Engineer: The surface our nanobody covers on the sulfurtransferase TusA is mostly helical, a hydrophobic patch with several basic side chains nearby.

The target sequence: MNADVKVDAKGLSCPMPIVRAKKAIDALESGQVMELETTDKGSVNDFQGWVKQTNHEMLGTEEENGVYRFFVKKV

The starting nanobody: EVQLVESGGGLVQPGRSLTLSCAASGFTESIEYVGWYRQAPGKQRELVAAILDDAKLYADSVKGRFTISRDNAKNSIYLQMNSLRPEDTALYYCAALDDPKDKAYWGQGTQVTVSS

Predicted complex (target, then binder):
């Protein structure tokens, strides 16, 4: 799945992955897609919960060798 | 210098309530992220509740029982813990992000023990 911006948060602990993702999506225009990569399991639930509280759209999620990828479209 | 100081922990019986407080000082910029974490003996530190801008996040295990809030005038973060259970026993930490430095700060922790 393609993204307009990629946020690399691999190796970072809470709360850094979510904070970096929010900064990136705040800078996007409506319709653009952000990809977040994280290795922190605690951030998976937190990030998904945060996206649900926004108007943004979760397009997809991937998991590969302990790397979690989230694709979020800015609404 | 940036400091976070937790207070309000203690020993309580199951079903009772506690309010944790976190006093923040030394921040020169607005704080974008604040949160409460906990670590039980032999377990990893886990998120309990957080505020990211206006959004509140809760761990599934505490939803409906815990409420996070923030008083910007006092630079304080609170965690209201209701219906406490023995499994809530842990050292509770306050965390905040110093946004310009991209750095999270942690307090020393306050112990909460829920036991008969």
């Amino acid at each position: 799945m393609n993204a307009d911006v990629k946020v690399d948060a691999k190796g970072l602990s809470c709360p850094m992955p979510i904070v970096r993702a929010k900064k990136a999506i705040d800078a996007l225009e409506s319709g653009q897609v952000m990809e977040l990569e994280t290795t922190d399991k605690g951030s998976v639930n937190d990030f998904q919960g945060w996206v649900k509280q926004t108007n943004h759209e979760m397009l997809g999620t991937e998991e590969e060798n302990g790397v979690y990828r989230f694709f979020v479209k800015k609404v | 210098e940036v400091q976070l100081v937790e207070s309000g922990g203690g020993l309580v019986q199951p079903g009772r309530s506690l309010t944790l407080s976190c006093a923040a000082s030394g921040f020169t910029e607005s704080i974008e992220y604040v949160g409460w974490y906990r670590q039980a003996p032999g377990k990893q530190r886990e998120l309990v509740a957080a505020i990211l801008d206006d959004a509140k996040l809760y761990a599934d295990s505490v939803k409906g029982r815990f409420t996070i809030s923030r008083d910007n005038a006092k630079n304080s973060i609170y965690l209201q813990m209701n219906s406490l259970r023995p499994e809530d026993t842990a050292l509770y930490y306050c965390a905040a992000l110093d946004d310009p430095k991209d750095k999270a700060y942690w307090g020393q922790g306050t112990q909460v023990t829920v036991s008969s």

Analyst: Every structure and outcome here is a computed prediction, with no measurement behind it. Numbering is sequential along each chain, not an antibody scheme, and residues are the binder's unless marked as the target's.

Engineer: What happens to binding with Y33F and A55E?

Analyst: It probably improves, so this design becomes the parent, the best so far and the base for further replacements. In CDR1, F33 covers target P15 and V19 as tyrosine did. In CDR2, position 55 trades contact with target Q53 for packing and a salt bridge with target K22, while the Y58 backbone gains a hydrogen bond to target Q53. The charge pair plausibly helps, but neither replacement is isolated.

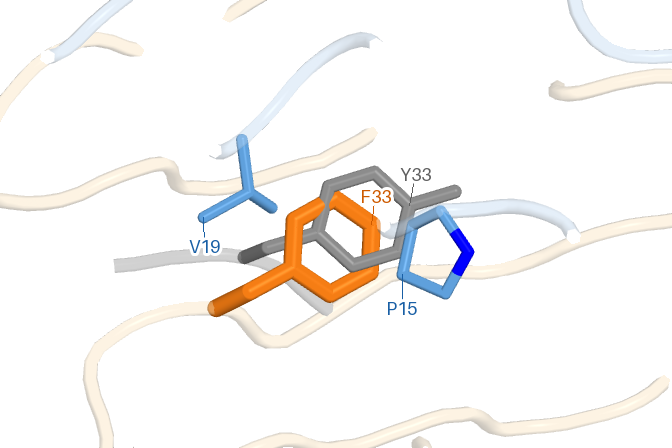
Y33F beside target P15 and V19, with the old side chain gray, the new one orange and target residues blue. Throughout, dashed lines are the polar contacts of just the one model drawn; the text follows the consensus of the predictions, so the two can differ.

Engineer: Would A104F be preferred over the parent?

Analyst: No, the parent is predicted to bind better. This CDR3 alanine touches target P15, and phenylalanine also reaches target M16. However, L52 loses target V19 and framework L47 loses target D46, suggesting that the bulk disturbs packing elsewhere.

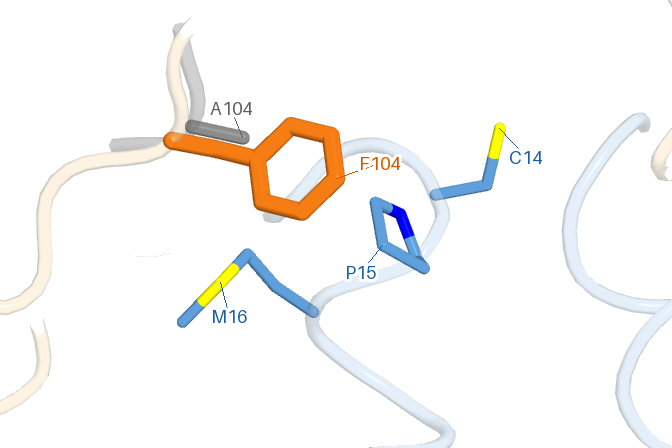
A104F with target C14, P15 and M16.

Engineer: Classify the effect of F33K with K101W.

Analyst: Predicted binding is greatly decreased, and no reliable complex emerges. In the parent, F33 lies against target P15 and V19, while K101 in CDR3 only grazes target M16 and R20. A charge on that nonpolar patch could be costly, though the tryptophan may contribute.

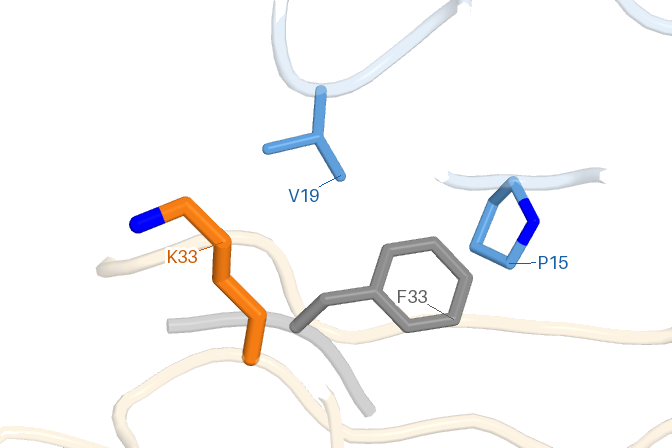
F33K with target P15 and V19.

Engineer: Is K56N a favourable replacement?

Analyst: It is predicted to be neutral, so the parent stays. Either side chain at this CDR2 position merely brushes target Q53. D54 gains a salt bridge to target K22 without evident benefit.

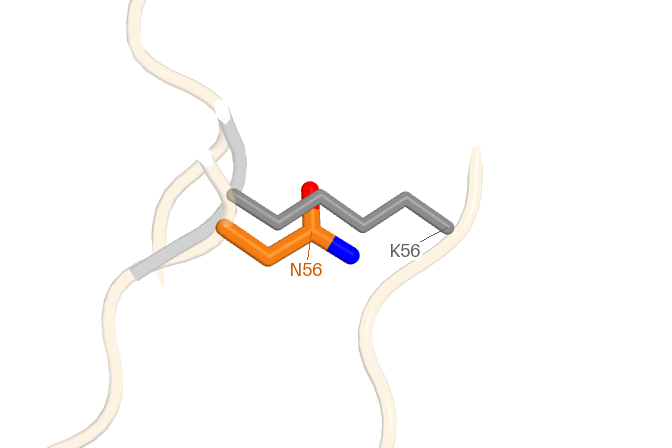
K56N, with no target residue close enough to draw.

Engineer: Does D102R outperform the parent?

Analyst: No, they are expected to bind alike. The CDR3 aspartate hardly meets target M16, and arginine puts a positive charge near target R20. Any repulsion seems tolerated, perhaps because solvent screens it.

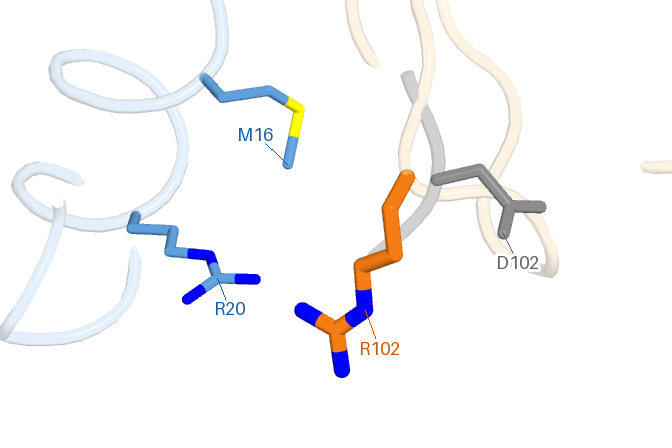
D102R with target M16 and R20.

Engineer: What happens with K101I and D102E?

Analyst: Binding probably stays level, and neither is kept. I101 has no lasting contact, while the longer E102 rests on target M16 and pairs with target R20. Those added contacts bring no net gain in this design.

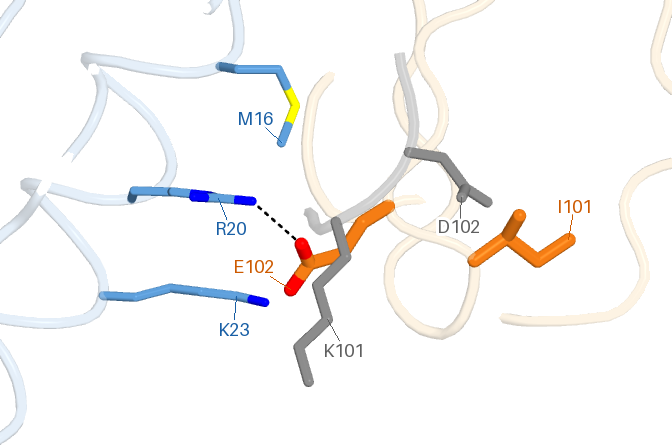
D102E and K101I with target M16, R20 and K23.

Engineer: Would E32Y be preferred over the parent?

Analyst: Yes, it is predicted to bind better and becomes the parent. The CDR1 glutamate formed a salt bridge with target K23, whereas tyrosine spreads across target V19, K22 and K23. Lysines have long hydrocarbon stems, which probably suit the ring. D99 now pairs with target K23 in place of D53, and L52 gains contact with target W50.

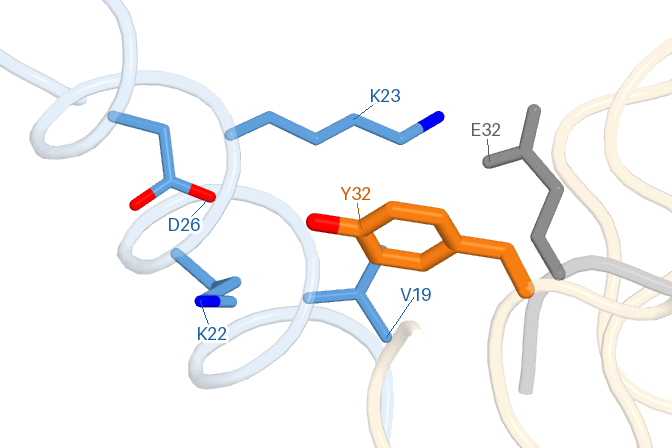
E32Y with target V19, K22, K23 and D26.

Engineer: Classify the effect of Y32L with L57N.

Analyst: Modelled binding is sharply decreased. L32 keeps target V19 but loses both lysines. In CDR2, N57 keeps target Q53 but loses target W50, and the Y58 backbone hydrogen bond disappears. Both sites give up packing, so either could be responsible.

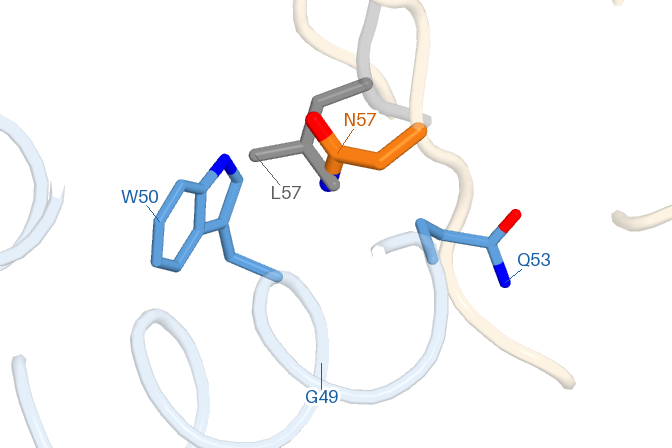
L57N with target G49, W50 and Q53.

Engineer: Is L52Y favourable?

Analyst: No, the prediction is strongly unfavourable, with no dependable binding arrangement. This CDR2 leucine nestles among target V19, K22 and W50, a space that may not accommodate a larger, rigid ring.

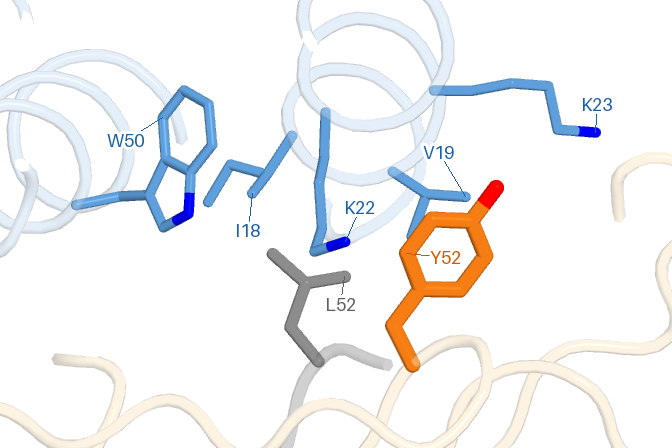
L52Y with target I18, V19, K22, K23 and W50.

Engineer: Does E55I outperform the parent?

Analyst: No, it is predicted to underperform. Isoleucine leans on target K22, but cannot make glutamate's salt bridge to that lysine or its hydrogen bond to target W50. D53 picks up a salt bridge to target K22, apparently without compensating.

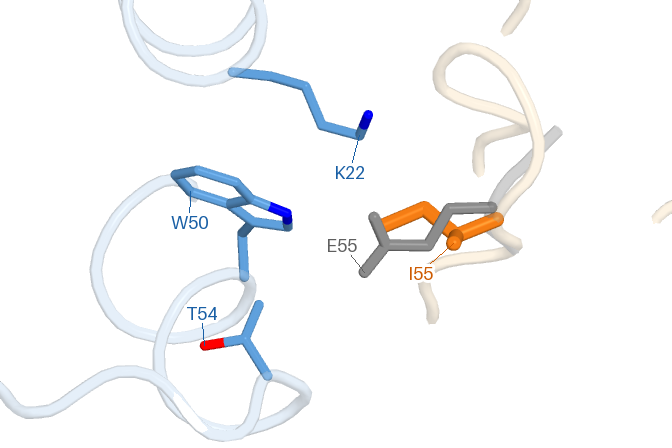
E55I with target K22, W50 and T54.

Engineer: What happens when the binder carries I31P?

Analyst: Binding probably improves, and this design becomes the parent. Neither residue touches the target steadily. E55 gains packing against target K22, while L97 loses target V19 and D99 loses its salt bridge, so the contacts don't explain the gain. Proline might stiffen CDR1 in a useful shape.

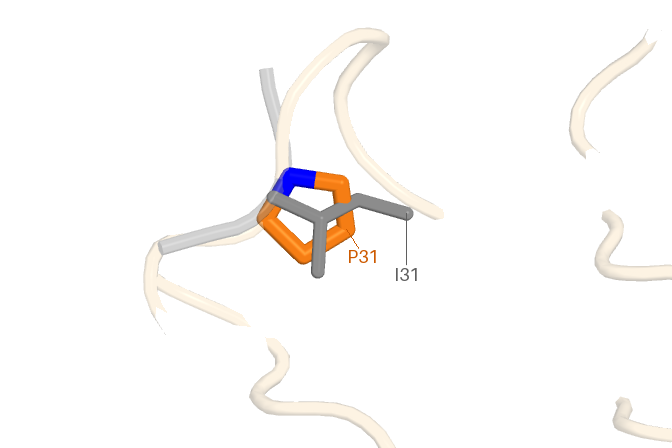
I31P, with no target residue close enough to draw.

Engineer: Would L97M with D102Y be preferred?

Analyst: No, the parent is expected to bind far better. In CDR3, M97 keeps target M16 and adds target V19. Y102 exchanges a salt bridge with target R20 for packing against target M16, R20 and K23, and E55 loses its packing on target K22. These contacts don't readily explain so large a drop, especially as D102R was tolerated earlier.

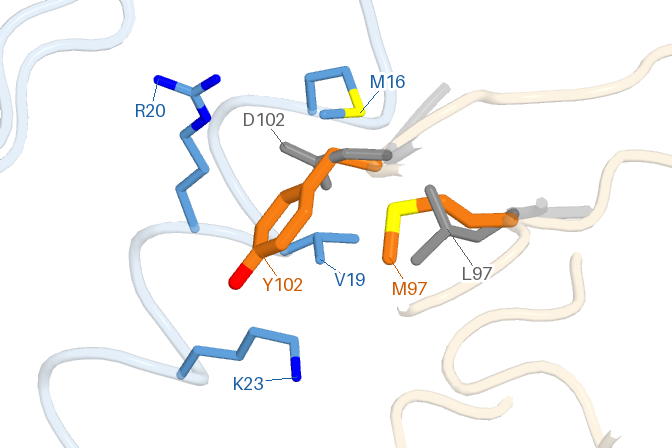
D102Y and L97M with target M16, V19, R20 and K23.

Engineer: Classify the effect of D54P.

Analyst: Predicted binding is decreased. Proline removes this CDR2 aspartate's salt bridge to target K22 and scarcely reaches the lysine. E55 loses its own bridge and L52 loses target W50, so altered loop shape may matter alongside the missing charge.

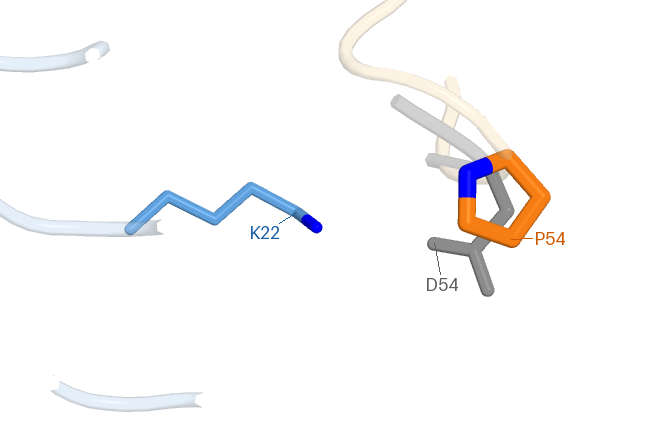
D54P with target K22.

Engineer: Is L97E with K103W favourable?

Analyst: No, it is computed to be unfavourable. Position 97 moves from target M16 to target V19, while position 103 only skims target M16 before and after. A carboxylate against nonpolar surface is a plausible cost, though the two effects aren't separated.

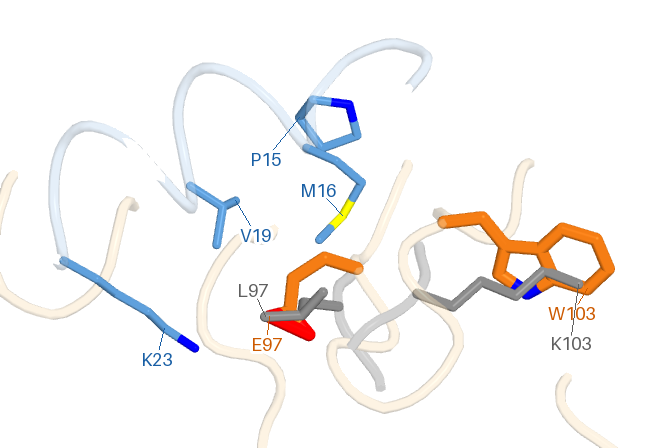
L97E and K103W with target P15, M16, V19 and K23.

Engineer: Does E55L with A104V outperform the parent?

Analyst: No, its modelled binding is weaker. L55 gives up the salt bridge to target K22 and the hydrogen bond to target W50, leaving only glancing contacts. V104 adds target M16, while framework W106 loses target C14. Both replacements resemble earlier unfavourable ones, so both may contribute.

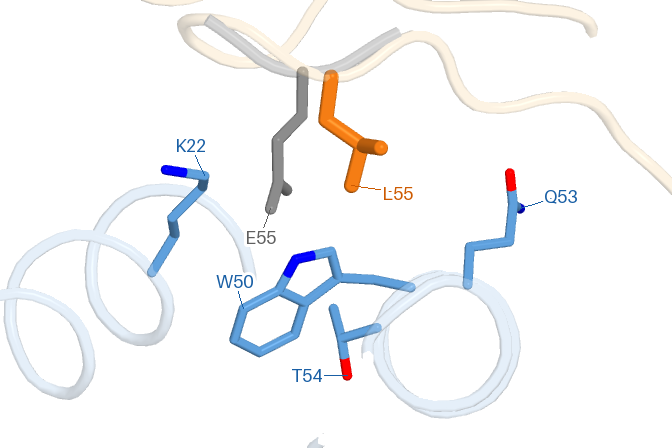
E55L with target K22, W50, Q53 and T54.

Engineer: What happens with L52G?

Analyst: Binding probably deteriorates severely, and the nanobody cannot be placed with confidence. Glycine removes the side chain spanning target V19, K22 and W50. Together with L52Y, this suggests a space that needs filling but has limited room.

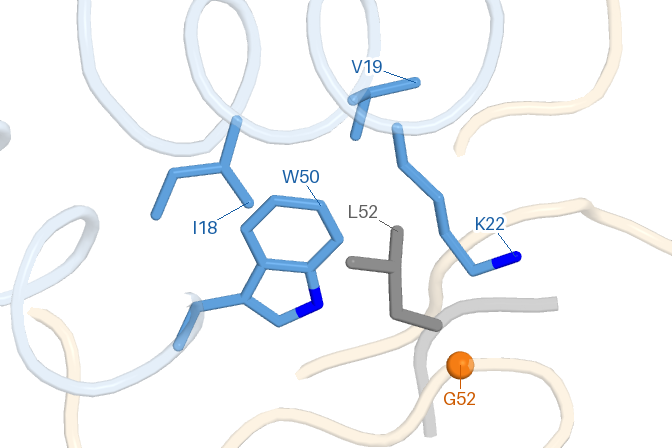
L52G with target I18, V19, K22 and W50.

Engineer: Would E55Y be preferred over the parent?

Analyst: No, the parent is predicted to bind much better. Tyrosine lies against target W50 and Q53, but loses the hydrogen bond and all contact with target K22. As with isoleucine and leucine, an uncharged side chain seems a poor substitute for the carboxylate.

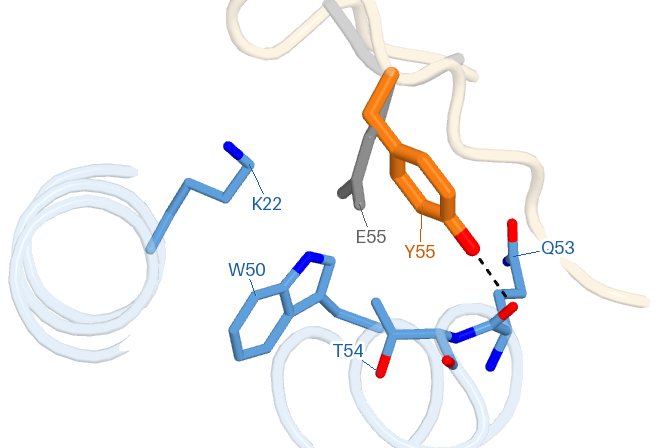
E55Y with target K22, W50, Q53 and T54.

Engineer: Classify the effect of L57I.

Analyst: Expected binding is essentially unchanged, so the parent stays. Isoleucine loses target Q53 but retains target W50. Asparagine did the reverse, hinting that the tryptophan contact matters more, although that design also carried Y32L.

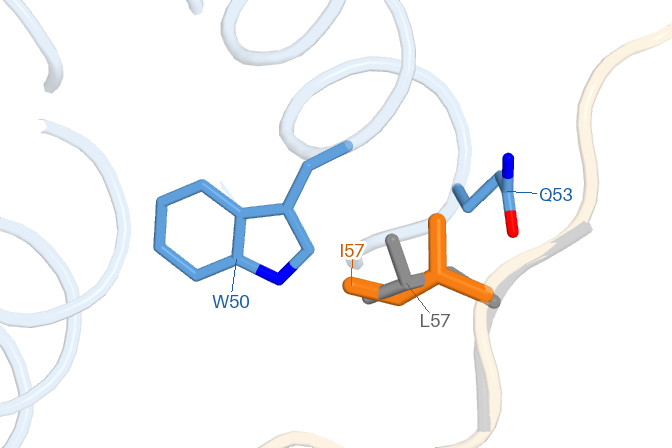
L57I with target W50 and Q53.

Engineer: Which design is best overall?

Analyst: The one carrying I31P, E32Y, Y33F and A55E. It has a confidently modelled interface and is predicted to bind far better than the start.

Its sequence: EVQLVESGGGLVQPGRSLTLSCAASGFTESPYFVGWYRQAPGKQRELVAAILDDEKLYADSVKGRFTISRDNAKNSIYLQMNSLRPEDTALYYCAALDDPKDKAYWGQGTQVTVSS

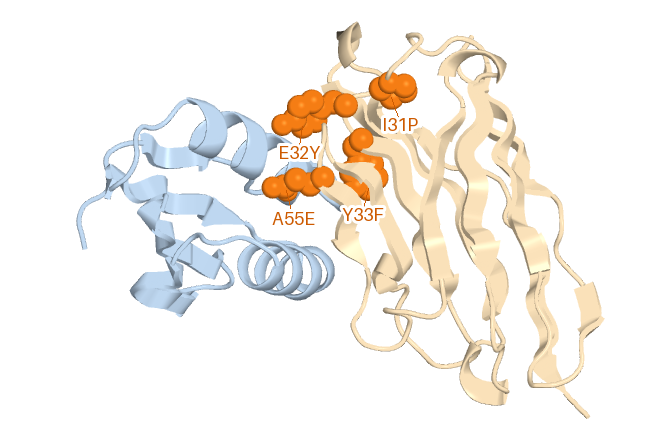
The whole final complex, with the target pale blue, the binder pale orange and side chains that differ from the start as orange spheres.

Engineer: What does this target want from a binder?

Analyst: The predictions favor well-fitted hydrophobic side chains bordered by acids. That means aromatic rings at 32 and 33 over target P15, V19 and K23, leucine at 52 among target V19, K22 and W50, and leucine or isoleucine at 57 against target W50. D54 and E55 pair with target K22, with E55 also hydrogen bonding to target W50. Proline is favored at 31 without direct contact, and CDR3 does well with L97 on target M16 and a small A104 on target P15.

They disfavor glycine or tyrosine at 52, proline at 54, hydrophobic replacements at 55 and bulk at 104. Charges at 33 and 97 also look risky, though that evidence comes from paired replacements. Extra contacts alone do not ensure better predicted binding.